# Mutating an antibody Fv against arsenate reductase

The target was arsenate reductase (glutaredoxin) from Lentimicrobiaceae: MEIYHNPRCRKSRAALQYLRDNYSQFKIIEYLKEPLDSISFGKLLKKLGKRPSEMMRTNESIYKSEYKGKEFSDAQWIKIMVGNPKLIKRPIVVKDDEAIWADPSDLLISFLD

The starting Fv, numbered sequentially along each chain, was: VH: QVQLQESGAEVMKPGASVKISCKATGYNFTVYAMEWMKQRPGGGLEYIGEIDIFDGVLYYNEKFKGKATFTADTSSNTAYMQLSSLTSEDSAVYYCAREFFPEFYWGQGTTLTVSS VL: DIELTQSPATLSVTPGDSVSLSCRASQSVRSDLHWYQQKSHEPPRLLIKYATRLMSGIPSRFSGSGSGTDFTLSINSVETEDFGMYFCGQGYGEFLTFGGGTKLEIK

Predicted structure:
């Protein structure tokens, strides 16, 4: 079990606290410090059951200035997002071959149950 | 039951420091962050910051850097906030809270009055 | 920081009246907007999470609506226990921010 974590994000901290209270073993991945590559992110999206655009943080200044209103393929979005990992929605919790974007944080309870 | 018991009301002179305590019961203290909030009379809440008790990592709102300092004592399940260089602007009710946002378990509040 | 502006500052009403409280965000918080009630000398109580989701144990006369920047808390047929302060809070930004509050008071 893994969590893709941003310590500056309250929802990411809330999900991490839930995992610590209920599970003894899981991996914490700070994806802003150790970025995913296109292959790893593609596999993560498959586990989420999401297209890259569904995992995009559209409030980020780089999205608004460089990418808003432009059309890209999924492969192109994956490349953009791994090159700008602040664009990736968080937290993401992975259990086996499934993953969830744990926002709102209480979705994590039903996902892990 | 989750309970947070804060220290009692304080009356302080400008320039002093004060340390507010928050004793936690009813949950695993080391797993949850402890948050601190400020509320002036008739006003809204301000987030001061938090301490992640698990690893000791501190998060401060920029407005409160240098004003507030967080510590914790895991042997007594008590979190602390120190406010330094007090002014009349620091007169407020201060809450500790344990979160699973947007939910909070609140302390009862500590009233701080800073007057000359 | 994301600023939350609540209006009106004060609502004076008679029990049985219906009211709406407004919260406006300086930028989109999507649905990450929450409503709290605070009675005198008490800490806040969460009423509605994520704009519209009523908390367990909260009377059905409370409801929330809105998304993005404009949000409303509605109280249908105010009861005497409803008087107090109401705050919106957001968790979308890096820091929590809260509105200045609306005081609901008896006329």
């Amino acid at each position: 079990m893994e969590i893709y974590h941003n310590p500056r994000c309250r929802k990411s901290r809330a999900a991490l606290q839930y995992l610590r209270d209920n599970y003894s073993q899981f991996k914490i991945i700070e994806y802003l410090k150790e970025p995913l590559d296109s292959i790893s992110f593609g596999k993560l999206l498959k586990k989420l059951g999401k297209r890259p655009s569904e995992m995009m943080r559209t409030n980020e200044s780089i999205y608004k200035s460089e990418y808003k209103g432009k059309e890209f393929s999924d492969a192109q979005w994956i490349k953009i997002m791994v090159g700008n990992p602040k664009l990736i929605k968080r937290p993401i919790v992975v259990k086996d071959d499934e993953a969830i974007w744990a926002d709102p944080s209480d979705l994590l309870i039903s996902f892990l149950d | 039951q989750v309970q947070l018991q804060e220290s009692g009301a304080e009356v302080m002179k400008p320039g002093a420091s004060v340390k507010i305590s928050c004793k936690a019961t009813g949950y695993n203290f080391t797993v949850y962050a402890m948050e601190w909030m400020k509320q002036r009379p008739g006003g809204g809440l301000e987030y001061i910051g938090e301490i992640d008790i698990f690893d000791g990592v501190l998060y401060y709102n920029e407005k409160f850097k240098g004003k507030a300092t967080f510590t914790a004592d895991t042997s007594s399940n008590t979190a602390y906030m120190q406010l330094s260089s007090l002014t009349s602007e620091d007169s407020a009710v201060y809450y500790c809270a344990r979160e699973f946002f947007p939910e909070f378990y609140w302390g009862q509040g500590t009233t701080l009055t800073v007057s000359s | 920081d994301i600023e939350l502006t609540q209006s009106p500052a004060t609502l004076s009403v008679t029990p049985g009246d219906s009211v709406s409280l407004s919260c406006r965000a300086s930028q989109s918080v999507r649905s990450d907007l929450h409503w709290y009630q605070q009675k005198s000398h008490e800490p806040p109580r969460l009423l509605i999470k994520y704009a519209t989701r009523l908390m367990s144990g909260i009377p059905s006369r409370f409801s929330g609506s809105g998304s993005g920047t404009d949000f409303t808390l509605s109280i249908n047929s105010v009861e005497t226990e409803d008087f107090g302060m109401y705050f919106c809070g957001q968790g979308y930004g890096e820091f929590l921010t809260f509105g200045g509050g609306t005081k609901l008071e008896i006329k």

All structures and binding outcomes here came from computational prediction, and none was measured experimentally.

## VH F101I and VL Y92R

VH Phe101 only grazed target Arg10, while VL Tyr92 lay against target Asn59 and hydrogen-bonded to it. Mutating both left predicted affinity about the same, so the starting design remained the running best. Ile101 packed against target Tyr18 and Ser105, but Arg92 gave up Asn59 and sat near the like-charged target Arg57. A gain and a loss may have cancelled.

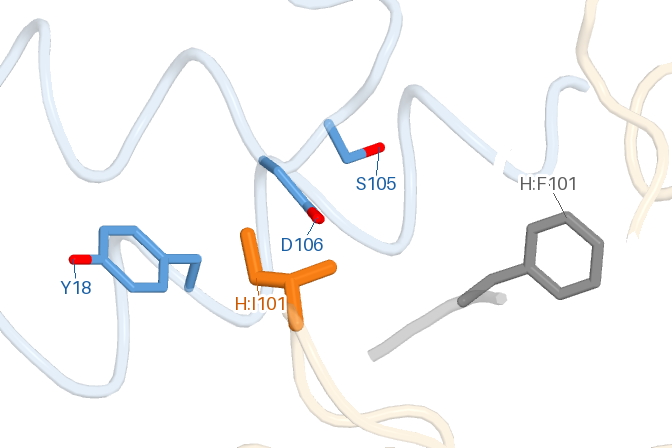
VH F101I near target Tyr18, Ser105 and Asp106, with the old side chain gray, the new one orange and target residues blue. The close-ups each come from a single predicted structure, whose polar contacts are dashed; the text goes by what most predictions agree on, which may be fewer bonds.

## VL Y50W

VL Tyr50, in CDR-L2, rested on target Pro104. Tryptophan was predicted to destabilize the complex and was not kept. The mutant could not be placed reliably on the target, leaving the cause unclear.

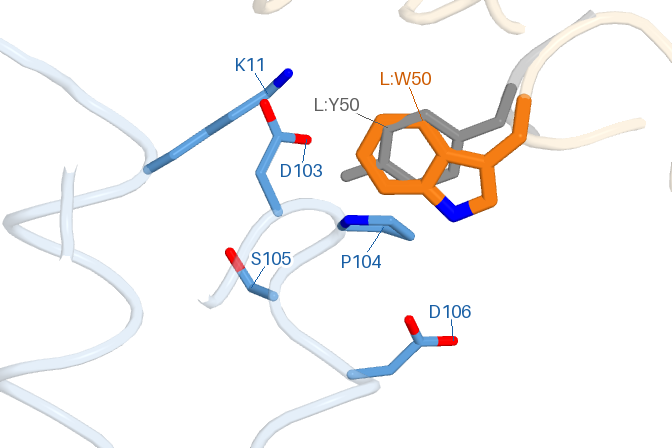
VL Y50W overlaid on the earlier pose, near target Lys11, Asp103 and Pro104.

## VH D52L

VH Asp52, in CDR-H2, formed a salt bridge with target Arg20. The leucine mutant was predicted to bind more tightly and became the running best. Leu52 packed against target Arg13, which also gained a salt bridge to VH Glu99, while VH Tyr59 moved from Arg13 to target Arg8. Arginine offers a hydrocarbon stem as well as a charge, and covering that stem was probably worth more than the old ion pair.

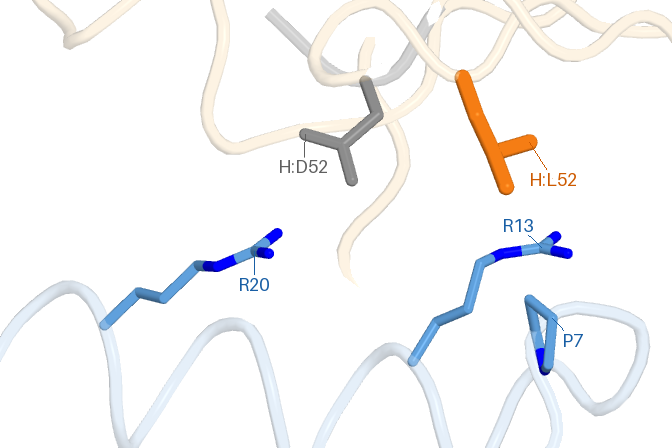
VH D52L with target Pro7, Arg13 and Arg20.

## VL M55L

VL Met55 had no persistent contact with the target. Leucine made no appreciable difference to predicted affinity and was not retained. It too stayed clear of the target, and a little added packing between VL Glu94 and target Arg8 apparently counted for little.

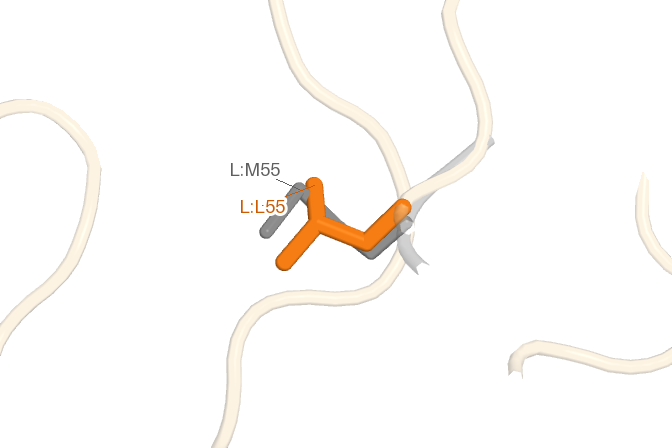
VL M55L, with no target residue close enough to draw.

## VL R30E and VL Y50W

VL Arg30 sat near two like charges, target Lys11 and Lys89, and VL Tyr50 now touched target Lys11 and Pro104. Together the mutations were predicted to stabilize the complex, and both entered the running best. Glu30 found no steady partner, while Trp50 kept the tyrosine's contacts. Relief of charge repulsion is a plausible explanation, since Y50W alone had fared worse. That test preceded VH D52L, however, so the credit cannot be assigned cleanly.

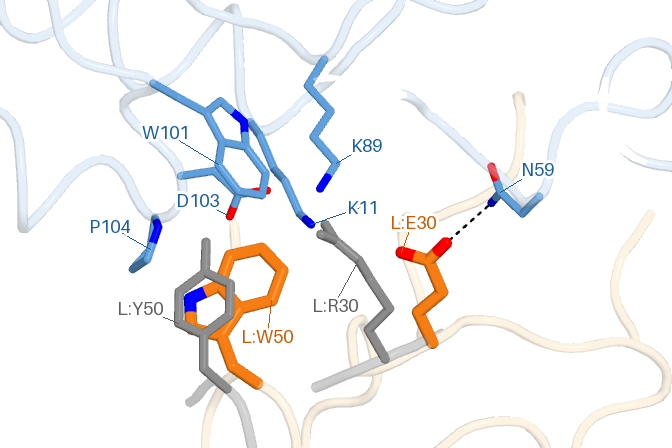
VL R30E and Y50W with target Lys11, Lys89 and Pro104.

## VH E99G

VH Glu99, in CDR-H3, bridged target Arg10 and Arg13. With glycine, predicted affinity was far lower, and the running best stood. No trustworthy pose emerged, but removing the side chain presumably cost both ion pairs and may have loosened the loop.

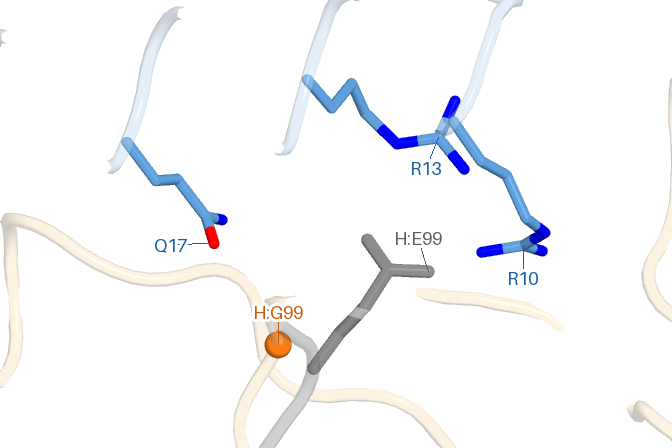
VH E99G with target Arg10, Arg13 and Gln17.

## VH Y32N and VH E50R

VH Tyr32 packed against target Gln17 and Asp21 and hydrogen-bonded to the latter, while VH Glu50 paired with target Arg10 and Arg13. The double mutant was predicted to bind much more weakly and was dropped. Its pose was uncertain. A positive charge facing two arginines would be expected to repel, although losing the tyrosine ring could also have contributed.

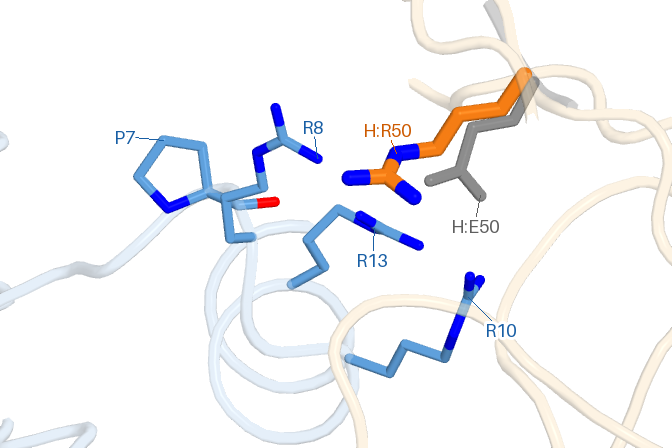
VH E50R overlaid on the earlier pose, near target Arg10 and Arg13.

## VH E50Y

Here VH Glu50, the partner of target Arg10 and Arg13, was mutated alone. Tyrosine was predicted to destabilize the complex severely, and the glutamate stayed. Tyr50 lay against Arg13 and hydrogen-bonded to the backbone of target Pro7, but these neutral contacts seemed a poor exchange for two salt bridges.

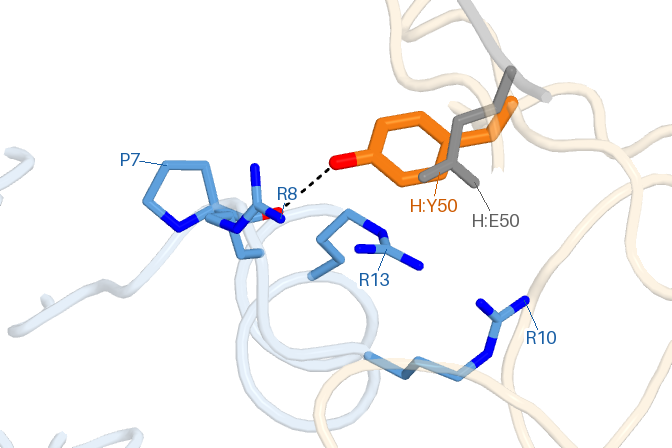
VH E50Y with target Pro7, Arg10 and Arg13.

## VL G91L and VL L96F

In CDR-L3, VL Gly91 brushed target Arg10 and VL Leu96 packed against it. Predicted affinity was much lower for this pair, which was discarded. Without a dependable pose, I can only suspect that one or both larger side chains crowded the space around Arg10.

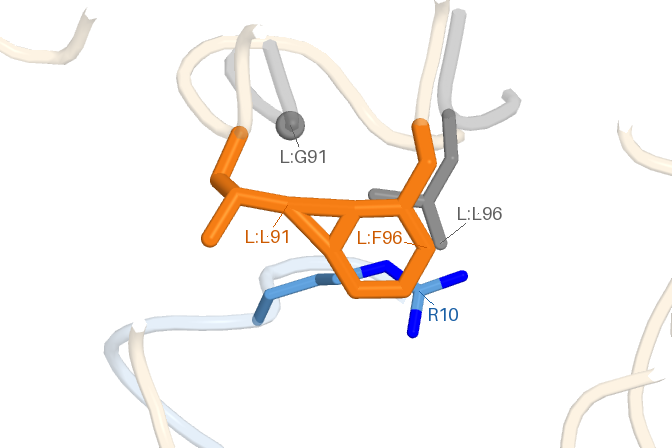
VL G91L and L96F with target Arg10.

## VH Y32R

This mutation replaced only VH Tyr32, which contacted target Gln17 and Asp21. The mutant was predicted to bind far more weakly and was rejected. It yielded no reliable pose. Although arginine could in principle pair with Asp21, the site appeared to prefer a rigid ring that both packs and donates a hydrogen bond.

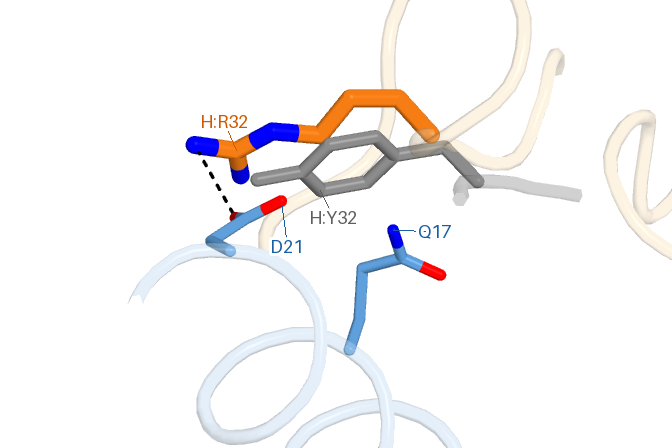
VH Y32R with target Gln17 and Asp21.

## VH F100H and VL Y92N

VH Phe100 lay against target Ala14 and Gln17, and VL Tyr92 still engaged target Asn59. The two mutations were predicted to destabilize the complex, so neither was kept. His100 retained only Ala14, and Asn92 left Asn59 to hydrogen-bond with target Lys11. Reduced aromatic packing at either position could explain the result.

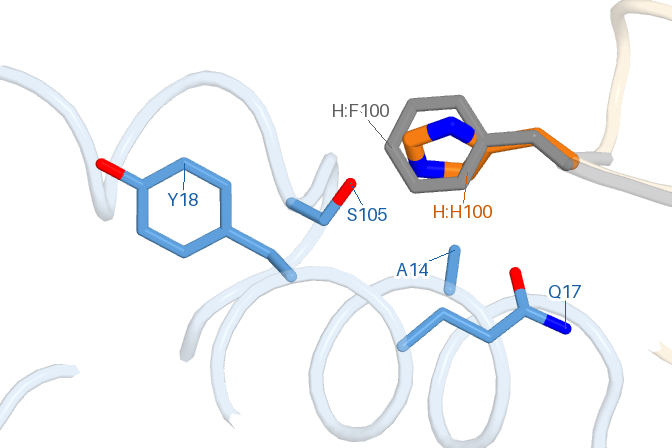
VH F100H with target Ala14, Gln17 and Tyr18.

## VH E50Q

Glutamine preserved the shape of VH Glu50 while removing the charge that paired with target Arg10 and Arg13. Predicted affinity was lower, and the running best was unchanged. Gln50 managed a hydrogen bond to Arg13, but both salt bridges were gone, as was one from VH Glu35 to Arg13. Taken with the tyrosine result, this suggested that the negative charge itself mattered.

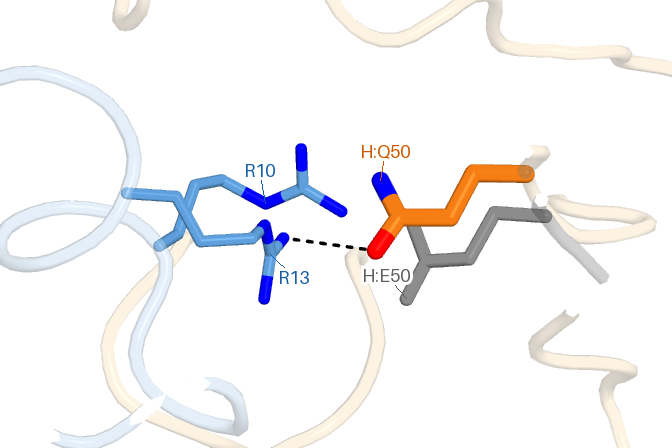
VH E50Q with target Arg10 and Arg13.

## VL E94T

VL Glu94 packed against target Arg8 and formed a salt bridge with it. The threonine mutant was predicted to bind about as tightly and was not adopted. Thr94 made only glancing contact with target Arg8 and Arg10, so this ion pair appeared dispensable, unlike those of VH Glu50.

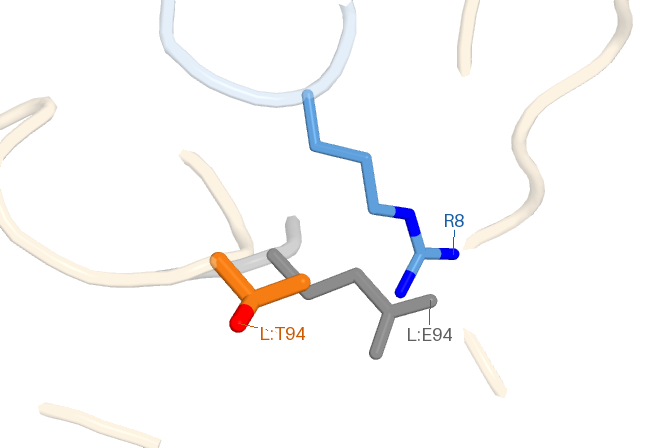
VL E94T with target Arg8.

## VH F54Y

VH Phe54, in CDR-H2, rested against target Arg20. Adding a hydroxyl left predicted affinity essentially unchanged, and phenylalanine stayed. Tyr54 made the same contact, suggesting that the ring did the work.

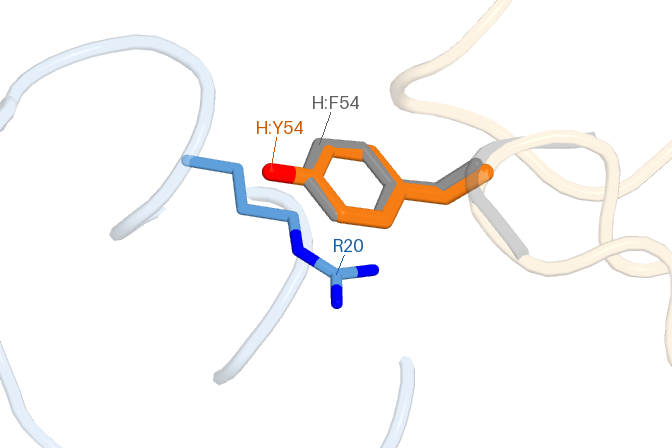
VH F54Y with target Arg20.

## VH L52N

VH Leu52 had been packing against target Arg13. Asparagine was predicted to destabilize the complex greatly and was not carried forward. Asn52 held no lasting contact, and VH Val31 and Phe100 lost their packing on target Gln17 and Ala14, respectively. With aspartate and asparagine both trailing leucine, hydrophobic character seemed to be what this position needed.

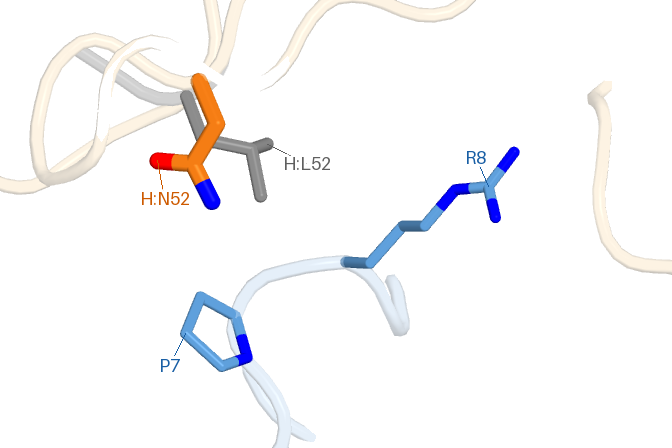
VH L52N, with the old binder overlaid on the new pose, near target Pro7 and Arg8.

## VH P102A

VH Pro102, in CDR-H3, made no steady target contact. Predicted affinity was higher with alanine, and this mutant became the running best. Ala102 did not engage the target either, but contacts elsewhere shifted. VH Ala33 gained a backbone hydrogen bond to target Gln17, and VH Tyr59 left target Arg8 to pack on Arg13 and hydrogen-bond to the Pro7 backbone. Meanwhile VH Glu35 and Glu99 lost their bridges to Arg13. Releasing the proline's backbone constraint may have let the Fv settle better.

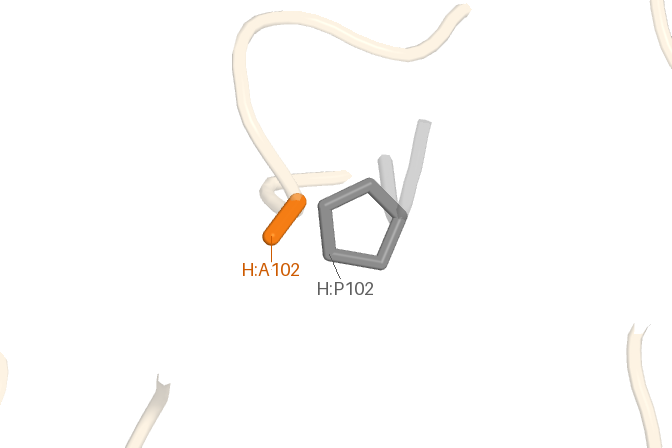
VH P102A, with no target residue near enough to show.

## VH V31T and VL G91R

VH Val31 touched target Gln17, Arg20 and Asp21, while VL Gly91 just reached target Arg10. This mutant was predicted to bind far more weakly and was set aside. Thr31 lost Gln17 but gained a hydrogen bond to Asp21, and Arg91 put a positive charge beside Arg10. That repulsion is the likelier culprit, though neither mutation was tested alone.

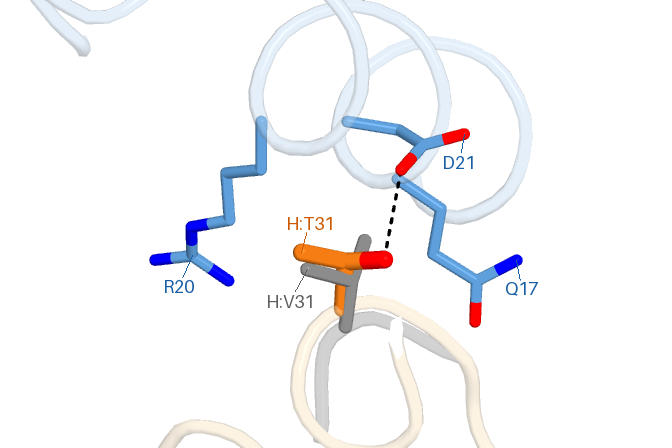
VH V31T with target Gln17, Arg20 and Asp21.

## VH E99Y

By now VH Glu99 bridged only target Arg10. Tyrosine gave a lower predicted affinity and was not kept. Tyr99 scarcely reached Arg10, and the contacts that VH Ala33 and Tyr59 had gained with P102A disappeared. New hydrogen bonds to Arg10 from VH Tyr47 and VL Glu94 apparently did not compensate. As with glycine, the missing carboxylate was the probable cause.

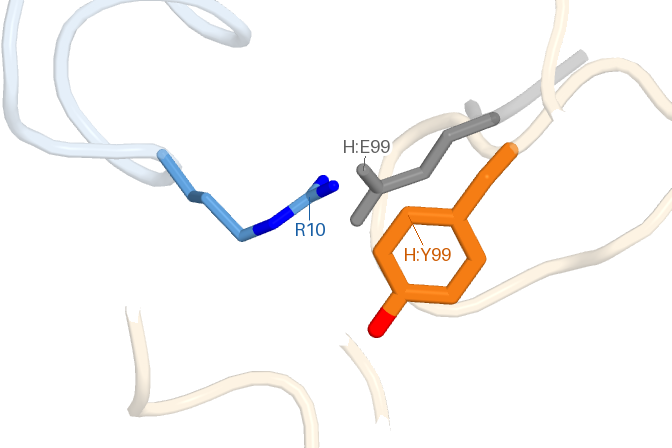
VH E99Y with target Arg10.

## The final design

The best design carried VH D52L and P102A with VL R30E and Y50W. It had a confidently modelled interface and was predicted to bind far more tightly than the starting Fv.

Its sequence was: VH: QVQLQESGAEVMKPGASVKISCKATGYNFTVYAMEWMKQRPGGGLEYIGEILIFDGVLYYNEKFKGKATFTADTSSNTAYMQLSSLTSEDSAVYYCAREFFAEFYWGQGTTLTVSS VL: DIELTQSPATLSVTPGDSVSLSCRASQSVESDLHWYQQKSHEPPRLLIKWATRLMSGIPSRFSGSGSGTDFTLSINSVETEDFGMYFCGQGYGEFLTFGGGTKLEIK

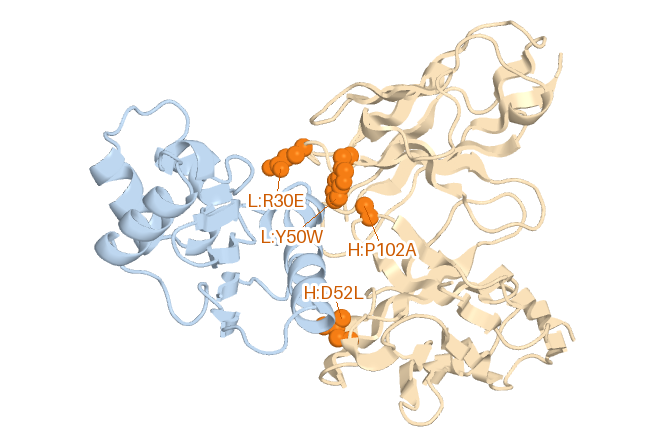
The final complex, with the target pale blue, the binder pale orange and the mutated side chains as orange spheres.

## What this target wants

Above all, the predictions favored carboxylates around target Arg10 and Arg13. VH Glu35, Glu50 and Glu99 all paired with Arg10, Glu50 also held Arg13, and every replacement at VH 50 or 99 lowered predicted affinity. Beside this cluster, VH 52 favored a hydrophobic leucine against Arg13.

Aromatic residues carried much of the rest: VH Tyr32 on target Gln17 and Asp21, either phenylalanine or tyrosine at VH 54 on target Arg20, and VH Phe100 and Phe101 around target Tyr18 and Ile109. VL Asp32 paired with target Lys11, and VL Lys49 and Arg53 with target Asp106, although these were never varied. Alanine was favored over proline at VH 102, and VL Glu30 and Trp50 were favored as a pair.

The predictions argued against small polar residues at VH 52 and arginine at VH 32. Less directly, because those mutations came in pairs, they also argued against positive charge near target Arg10 or Lys11 and extra bulk at VL 91 or 96.